# Mutating an antibody Fv against a DUF2508 protein

The surface covered by the binder was a mostly helical face of a DUF2508 domain-containing protein from Bacillota. Aromatic and aliphatic side chains lay among charged ones, with a short loop and the C-terminal tail completing the site. All binding outcomes here were predicted from computed structures of the complex, and neither structures nor outcomes were measured.

Target sequence: MPKTAAREQHVNASDLSPEQQKLLRDVLKAREEWRAAHSYFNNASDPALVDHAILLLEAAERKYMFLLKEAKAQGLTVDAF

Starting antibody Fv: VH: QVQLQESGPGLVAPSQSLSITCTVSGFSLTNYFVNWVRQPPGKGLEWLGMIAGSEYTAYNSALKSRLSISKDNSKSQVFLKMNSLHTDDTARYYCARSYMMSFAYWGQGTTVTVSS VL: DIVLTQSPASLSASVGETVTITCRASGNLDDDVAWYQQKQGKSPQLLVYYADELLDGVPSRFSGSGSGTQYSLKINSLQPDDFGSYYCQHYSLRGSTFGGGTKLEIK

Structure prediction before any mutation:
Amino acid sequence: MPKTAAREQHVNASDLSPEQQKLLRDVLKAREEWRAAHSYFNNASDPALVDHAILLLEAAERKYMFLLKEAKAQGLTVDAF
Amino acid sequence: QVQLQESGPGLVAPSQSLSITCTVSGFSLTNYFVNWVRQPPGKGLEWLGMIAGSEYTAYNSALKSRLSISKDNSKSQVFLKMNSLHTDDTARYYCARSYMMSFAYWGQGTTVTVSS
Amino acid sequence: DIVLTQSPASLSASVGETVTITCRASGNLDDDVAWYQQKQGKSPQLLVYYADELLDGVPSRFSGSGSGTQYSLKINSLQPDDFGSYYCQHYSLRGSTFGGGTKLEIK
Repeated sequence: MPKTAAREQHVNASDLSPEQQKLLRDVLKAREEWRAAHSYFNNASDPALVDHAILLLEAAERKYMFLLKEAKAQGLTVDAF
Repeated sequence: QVQLQESGPGLVAPSQSLSITCTVSGFSLTNYFVNWVRQPPGKGLEWLGMIAGSEYTAYNSALKSRLSISKDNSKSQVFLKMNSLHTDDTARYYCARSYMMSFAYWGQGTTVTVSS
Repeated sequence: DIVLTQSPASLSASVGETVTITCRASGNLDDDVAWYQQKQGKSPQLLVYYADELLDGVPSRFSGSGSGTQYSLKINSLQPDDFGSYYCQHYSLRGSTFGGGTKLEIK
């Protein structure tokens, strides 16, 4: 069983509501989108693309952090990064 | 293990240029941002600039005309150059690697004194 | 450019007390806020990122909070090891800025 960092909340995956299961999937998807945006920014050498890459990375970070905070507020265990 | 280490000249005369090298290990410069921060004696932290994996750079707007950041990926080195030094540029200079765009890994810093 | 104003500039507190350090901004920070601890003669150490996310390995008595233009760092049950200076930071890919710092003295 995974451990939580501060307040010990243990949620069995079979006890999750459909809404909680979707939230966890959305968190993991947002993390992958953030990782992709980070890689895109670090490979964007064309000045015309850099502003676009910055906006994408900032948006992906906000989406990921918003969903991560929602999951934590419901007591779900998610590795942050 | 992620490590950063700054190396600089120690003492520099006013009006001359400062060159500091940040040597990194435990990560690739193509994958992470490196930031430069300074701290005058007894004072707070001041962000100077950064370089990304793509060599995109950003600078503190008040200092931008005097700063240049570059790197050599094959040597795992990031370079800070500052022109037209004043005694007010006396500080400890740090390089730092990002984590979620904040600075999780810092070098020990190198002291630069600008004095005649 | 965003200006960060930290308060208080200095603070004395006893072991076991709870303290709060505040960072106010001239514009919306959108939770792109970090907090650093710096002990005498040492490099800064990251405590909190994204306003309230505690870095792994940082004691849970540290917590961040806030939104918009006002953010805080809270230290519960102050320990002798918490002595030092604290800085807030707004970070972005186009630039960054630090608050003026808060010196925490434990007595």

Numbering runs sequentially along each chain. Binder residues are marked heavy or light, and unmarked residues belong to the target.

## Round 1: light D32T and light L93A

Together, light D32T and light L93A were expected to leave affinity about where it started. In CDR-L1, aspartate had formed a salt bridge with R62 while lying near the like-charged E61; threonine made no stable contact. In CDR-L3, alanine still touched F41 and I54 but no longer reached L57. Relief of repulsion may have offset the lost contacts. The starting design remained the running best.

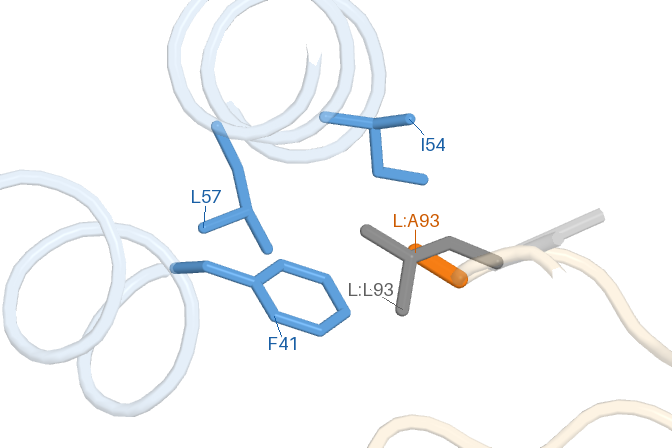
Light L93A is shown beside target F41, I54 and L57, with the old side chain gray, the new one orange and the target residues blue. The close-ups each come from a single predicted structure, whose polar contacts are dashed; the text goes by what most predictions agree on, which may be fewer bonds.

## Round 2: heavy Y56L

Heavy Y56L was expected to reduce affinity and was dropped. The CDR-H2 tyrosine had rested against F41, V50 and I54, whereas leucine missed I54. A broad ring probably covered this hydrophobic patch better than a shorter, branched chain.

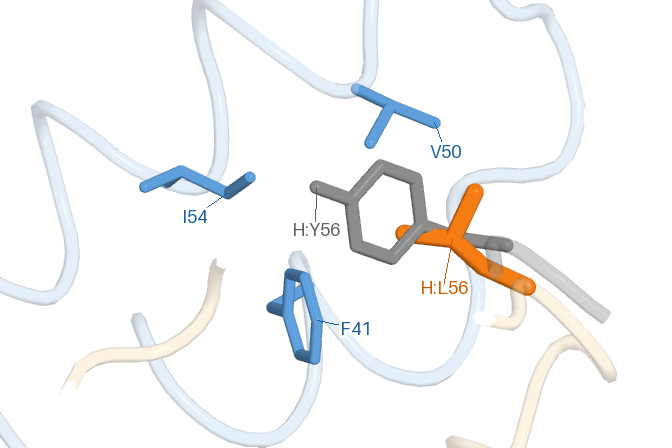
Heavy Y56L is shown with target F41, V50 and I54.

## Round 3: light E53W and light L93N

The pairing of light E53W with light L93N was expected to reduce affinity sharply, so neither was kept. The CDR-L2 glutamate had touched M65 and paired with K72, and the leucine had covered F41, I54 and L57. The variant could not be placed reliably on the target, leaving its contacts unknown. A polar amide on a hydrophobic patch, an oversized indole, or both might have been responsible.

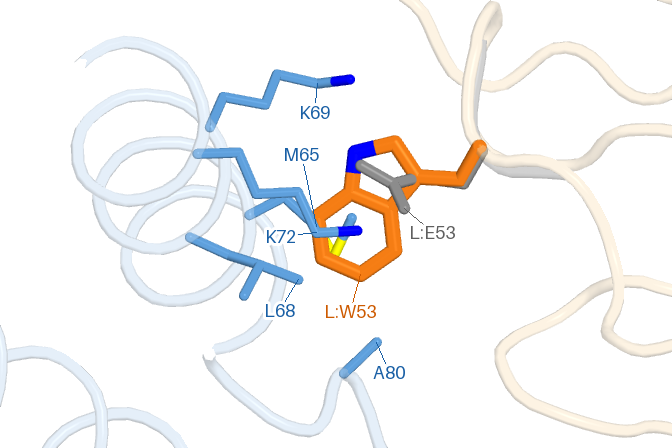
Light E53W is overlaid on the earlier design's pose, near target M65, L68, K69 and K72.

## Round 4: heavy M100L and light D32K

Heavy M100L with light D32K was expected to enhance affinity, and this design became the running best. In CDR-H3, leucine retained methionine's contacts with W34 and F81, left E61 and M65, and reached H38. The lysine gave up aspartate's bridge to R62 but formed salt bridges with E58 and E61. Turning repulsion into attraction was a plausible source of the gain, although the two mutations were not separated.

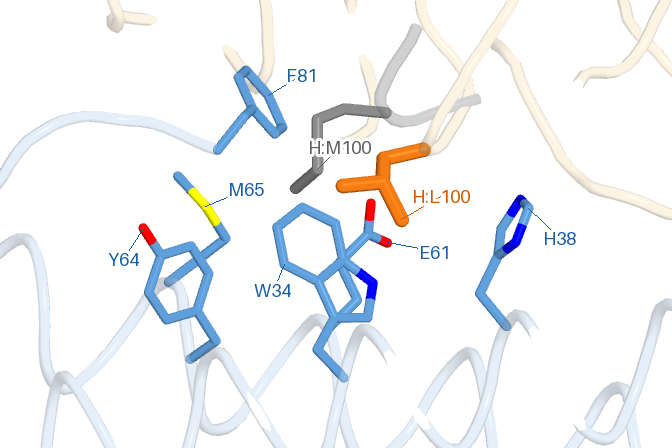
Heavy M100L is shown among target W34, H38, E61, Y64, M65 and F81.

## Round 5: light L93I

Little change in affinity was expected from light L93I, and leucine stayed. In the running best, leucine touched I54 and L57; isoleucine touched F41 and I54, while heavy L100 lost H38. The two isomers apparently served this hydrophobic patch about equally well.

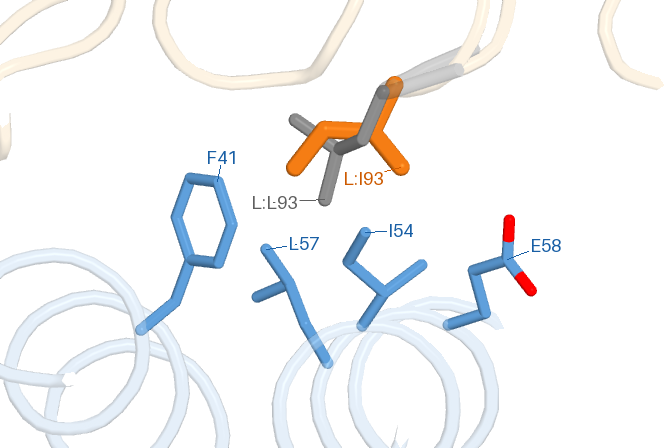
Light L93I appears with target F41, I54, L57 and E58.

## Round 6: light E53F

Light E53F, expected to enhance affinity, joined the running best. Glutamate had touched M65 and formed salt bridges with K69 and K72. Phenylalanine instead lay against M65, L68 and K69. Exposed salt bridges often contribute little because water competes for the charges, so covering nonpolar surface may have been worth more.

Contacts also shifted elsewhere. Heavy Y99 gained W34, heavy L100 exchanged H38 for Y64 and A80, and light K32 and light Y50 both lost E61.

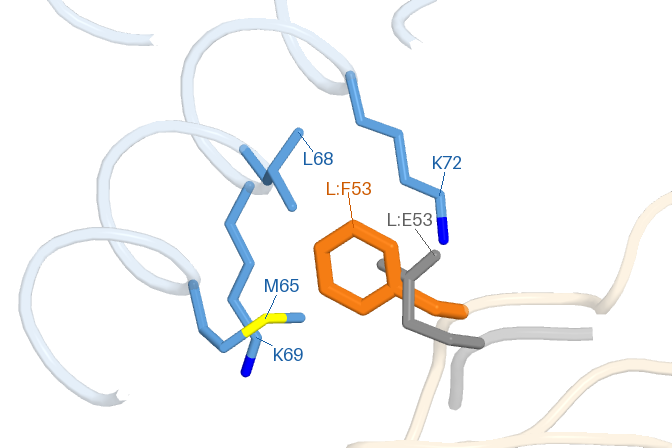
Light E53F is drawn beside target M65, L68, K69 and K72.

## Round 7: light L55K

With light L55K, expected affinity stayed roughly level, and the mutation was not kept. The CDR-L2 leucine had contacted F81, while lysine found no lasting partner. Heavy F33 also lost N42. The leucine contact seemed dispensable, perhaps because CDR-H3 also covered F81.

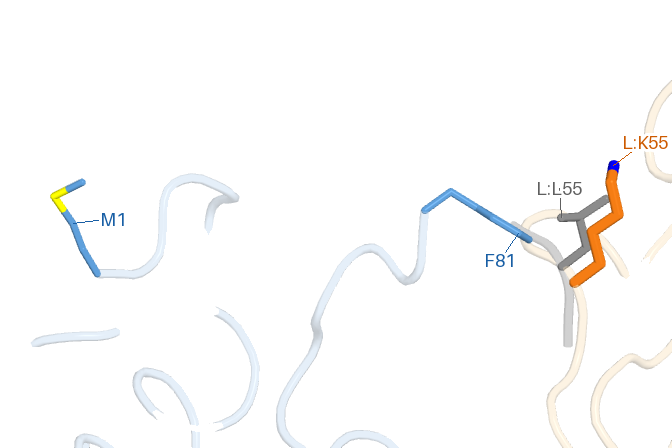
Light L55K is shown with target M1 and F81.

## Round 8: heavy N31S and heavy F33I

The CDR-H1 mutations heavy N31S and heavy F33I were expected to enhance affinity, and both were carried forward. Serine preserved the hydrogen bond to N42, which came from the binder's backbone. Isoleucine kept F41 but gave up phenylalanine's contacts with H38 and N42.

Meanwhile, heavy Y32 reached H38, heavy S54 reached N43 and light L93 regained F41. Light D31 lost a salt bridge to K69, and light D52 a backbone hydrogen bond to K72. Smaller side chains may have let neighboring residues settle closer, but neither mutation could be credited alone.

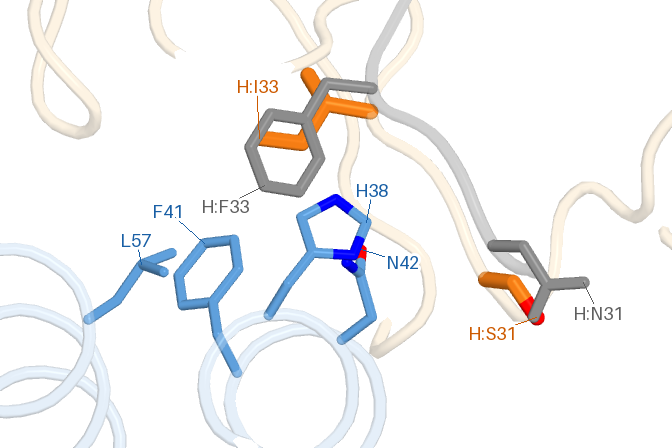
Heavy F33I and heavy N31S appear with target H38, F41, N42 and L57.

## Round 9: heavy Y99D

Reduced affinity was expected for heavy Y99D, so the running best stood. The CDR-H3 tyrosine had nestled against W34, H38 and F81, whereas aspartate only grazed H38. Heavy L100 traded A80 for E61, and heavy M101 lost E61 and M65. A short, charged side chain was probably a poor substitute for a ring among aromatic neighbors.

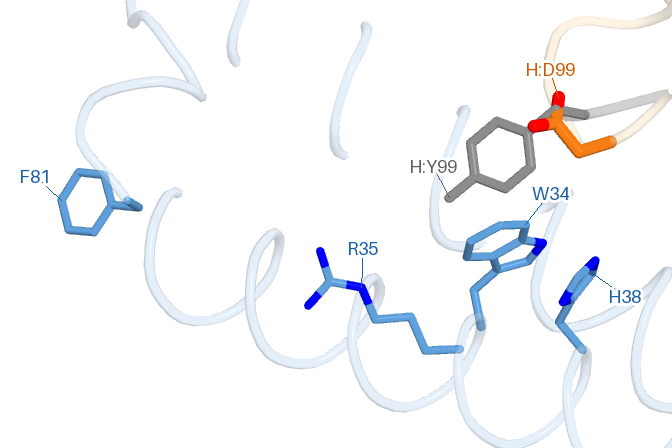
Heavy Y99D is shown beside target W34, R35, H38 and F81.

## Round 10: heavy S54H and light R94Y

Combining heavy S54H with light R94Y was expected to reduce affinity, and both were discarded. In CDR-H2, histidine kept serine's backbone-to-backbone hydrogen bond with N42 and its contacts with N43 and A44. In CDR-L3, tyrosine still touched I54 but replaced arginine's salt bridge to D51 with a hydrogen bond. Losing the charge pair was a possible cause, though a cost from the bulkier histidine could not be excluded.

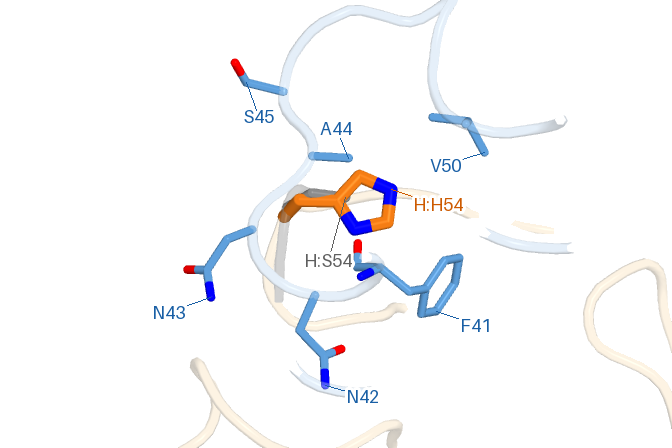
Heavy S54H is drawn with target F41, N42, N43, A44, S45 and V50.

## Round 11: light Y50P

Light Y50P was expected to reduce affinity and was set aside. Both tyrosine and proline touched M65 from CDR-L2, so the contact changes lay elsewhere. Heavy Y99 lost W34 and H38, and heavy L100 lost M65. New hydrogen bonds joined heavy S54 to the A44 backbone and light Y49 to E61, and heavy M101 reached E58. Proline restricts the backbone and may have altered how the neighboring loops sat.

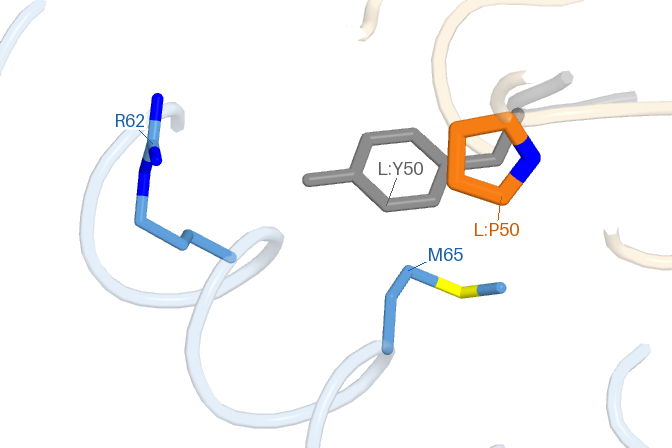
Light Y50P appears beside target R62 and M65.

## Round 12: light F53M

No clear shift in affinity was expected from light F53M, and phenylalanine remained. Methionine kept L68 and K69 while exchanging M65 for K72. This suggested that a flexible nonpolar chain could do much the same job as the ring.

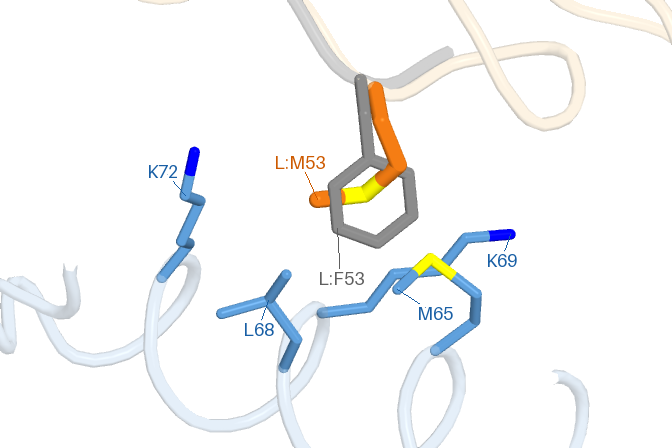
Light F53M is shown with target M65, L68, K69 and K72.

## Round 13: heavy Y99W and light Y50N

Heavy Y99W plus light Y50N left expected affinity essentially unchanged, and neither was adopted. Tryptophan maintained the contacts with W34, H38 and F81, and asparagine maintained the one with M65. Heavy A104 gained F81, while light K32 switched its salt bridge from E58 to E61. Both substitutions appeared tolerable, although opposing effects could have canceled.

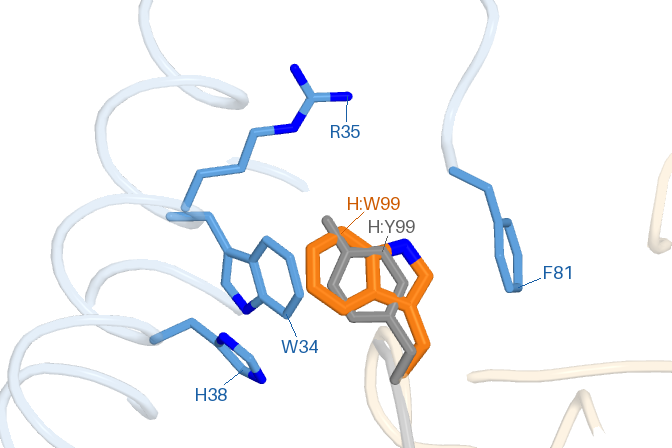
Heavy Y99W is drawn among target W34, R35, H38 and F81.

## Round 14: heavy M101H

The CDR-H3 mutation heavy M101H was expected to reduce affinity, so methionine stayed. It had lain against E61 and M65. Histidine touched and hydrogen-bonded to E61 but lost M65, and heavy Y32 lost H38. The new bond apparently did not repay the lost nonpolar contact or the cost of removing water from polar groups.

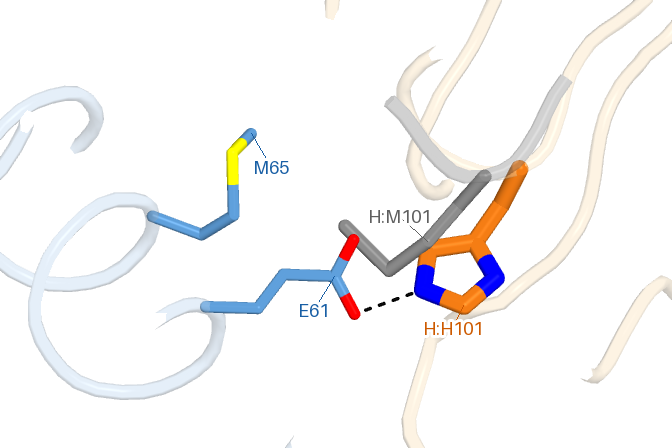
Heavy M101H is shown beside target E61 and M65.

## Round 15: heavy Y99D and heavy A104V

Heavy Y99D, now accompanied by heavy A104V, was again expected to reduce affinity, and the running best was retained. Aspartate touched F81 but lost W34 and H38. Farther along CDR-H3, alanine had only brushed F81, and valine made no consistent contact. Heavy L100 again traded A80 for E61, while heavy M101 left E61 and M65 for F81. The resemblance to round 9 pointed to the missing ring as the likely cause.

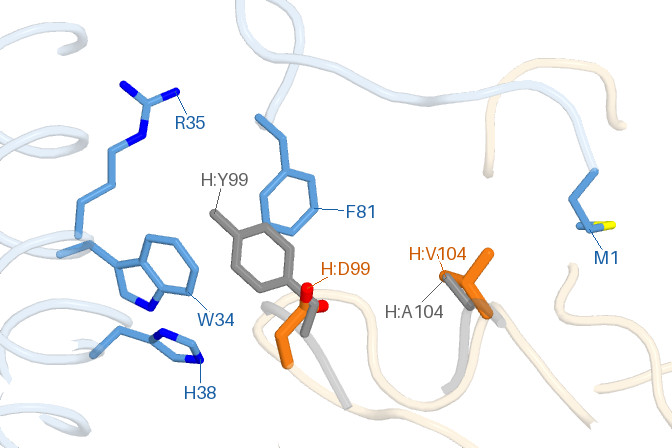
Heavy Y99D and heavy A104V appear with target M1, W34, R35, H38 and F81.

## The final design

The overall best design carried heavy N31S, heavy F33I, heavy M100L, light D32K and light E53F. Together they were expected to enhance affinity greatly over the start, and the interface was modeled with confidence.

Final sequences: VH: QVQLQESGPGLVAPSQSLSITCTVSGFSLTSYIVNWVRQPPGKGLEWLGMIAGSEYTAYNSALKSRLSISKDNSKSQVFLKMNSLHTDDTARYYCARSYLMSFAYWGQGTTVTVSS VL: DIVLTQSPASLSASVGETVTITCRASGNLDDKVAWYQQKQGKSPQLLVYYADFLLDGVPSRFSGSGSGTQYSLKINSLQPDDFGSYYCQHYSLRGSTFGGGTKLEIK

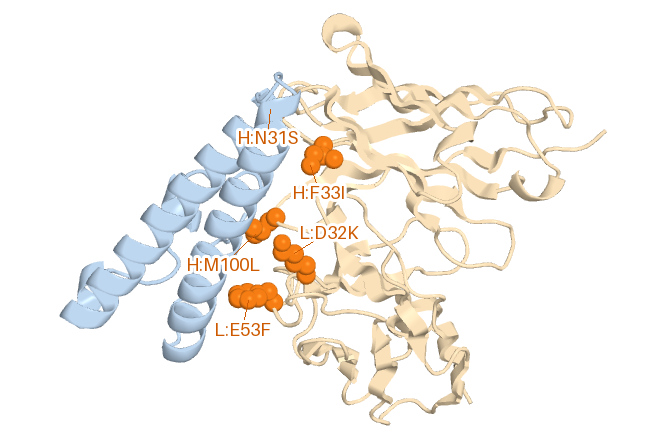
The whole final complex is shown with the target pale blue, the binder pale orange and the side chains that differ from the start as orange spheres.

## What this target wanted from a binder

The predictions favored a hydrophobic CDR-H3. This meant an aromatic ring at heavy 99 against W34, H38 and F81, leucine at heavy 100 reaching W34, Y64, M65 and the tail, and methionine at heavy 101 across E61 and M65. At light 53, they favored phenylalanine or methionine beside L68 and K69.

Around F41, they preferred tyrosine to leucine at heavy 56 and accepted leucine or isoleucine at light 93. Heavy S31 and heavy I33 were favored as a pair, while the backbones of heavy S31, heavy G53 and heavy S54 held N42.

The favored design also matched charges: light K32, introduced alongside heavy L100, faced E58, light R94 faced D51, light D30 faced R62, and light D52 faced K69.

The predictions argued against aspartate at heavy 99, histidine at heavy 101 and proline at light 50. They also disfavored two combinations whose members were never tested alone: heavy S54H with light R94Y and, most strongly, light E53W with light L93N.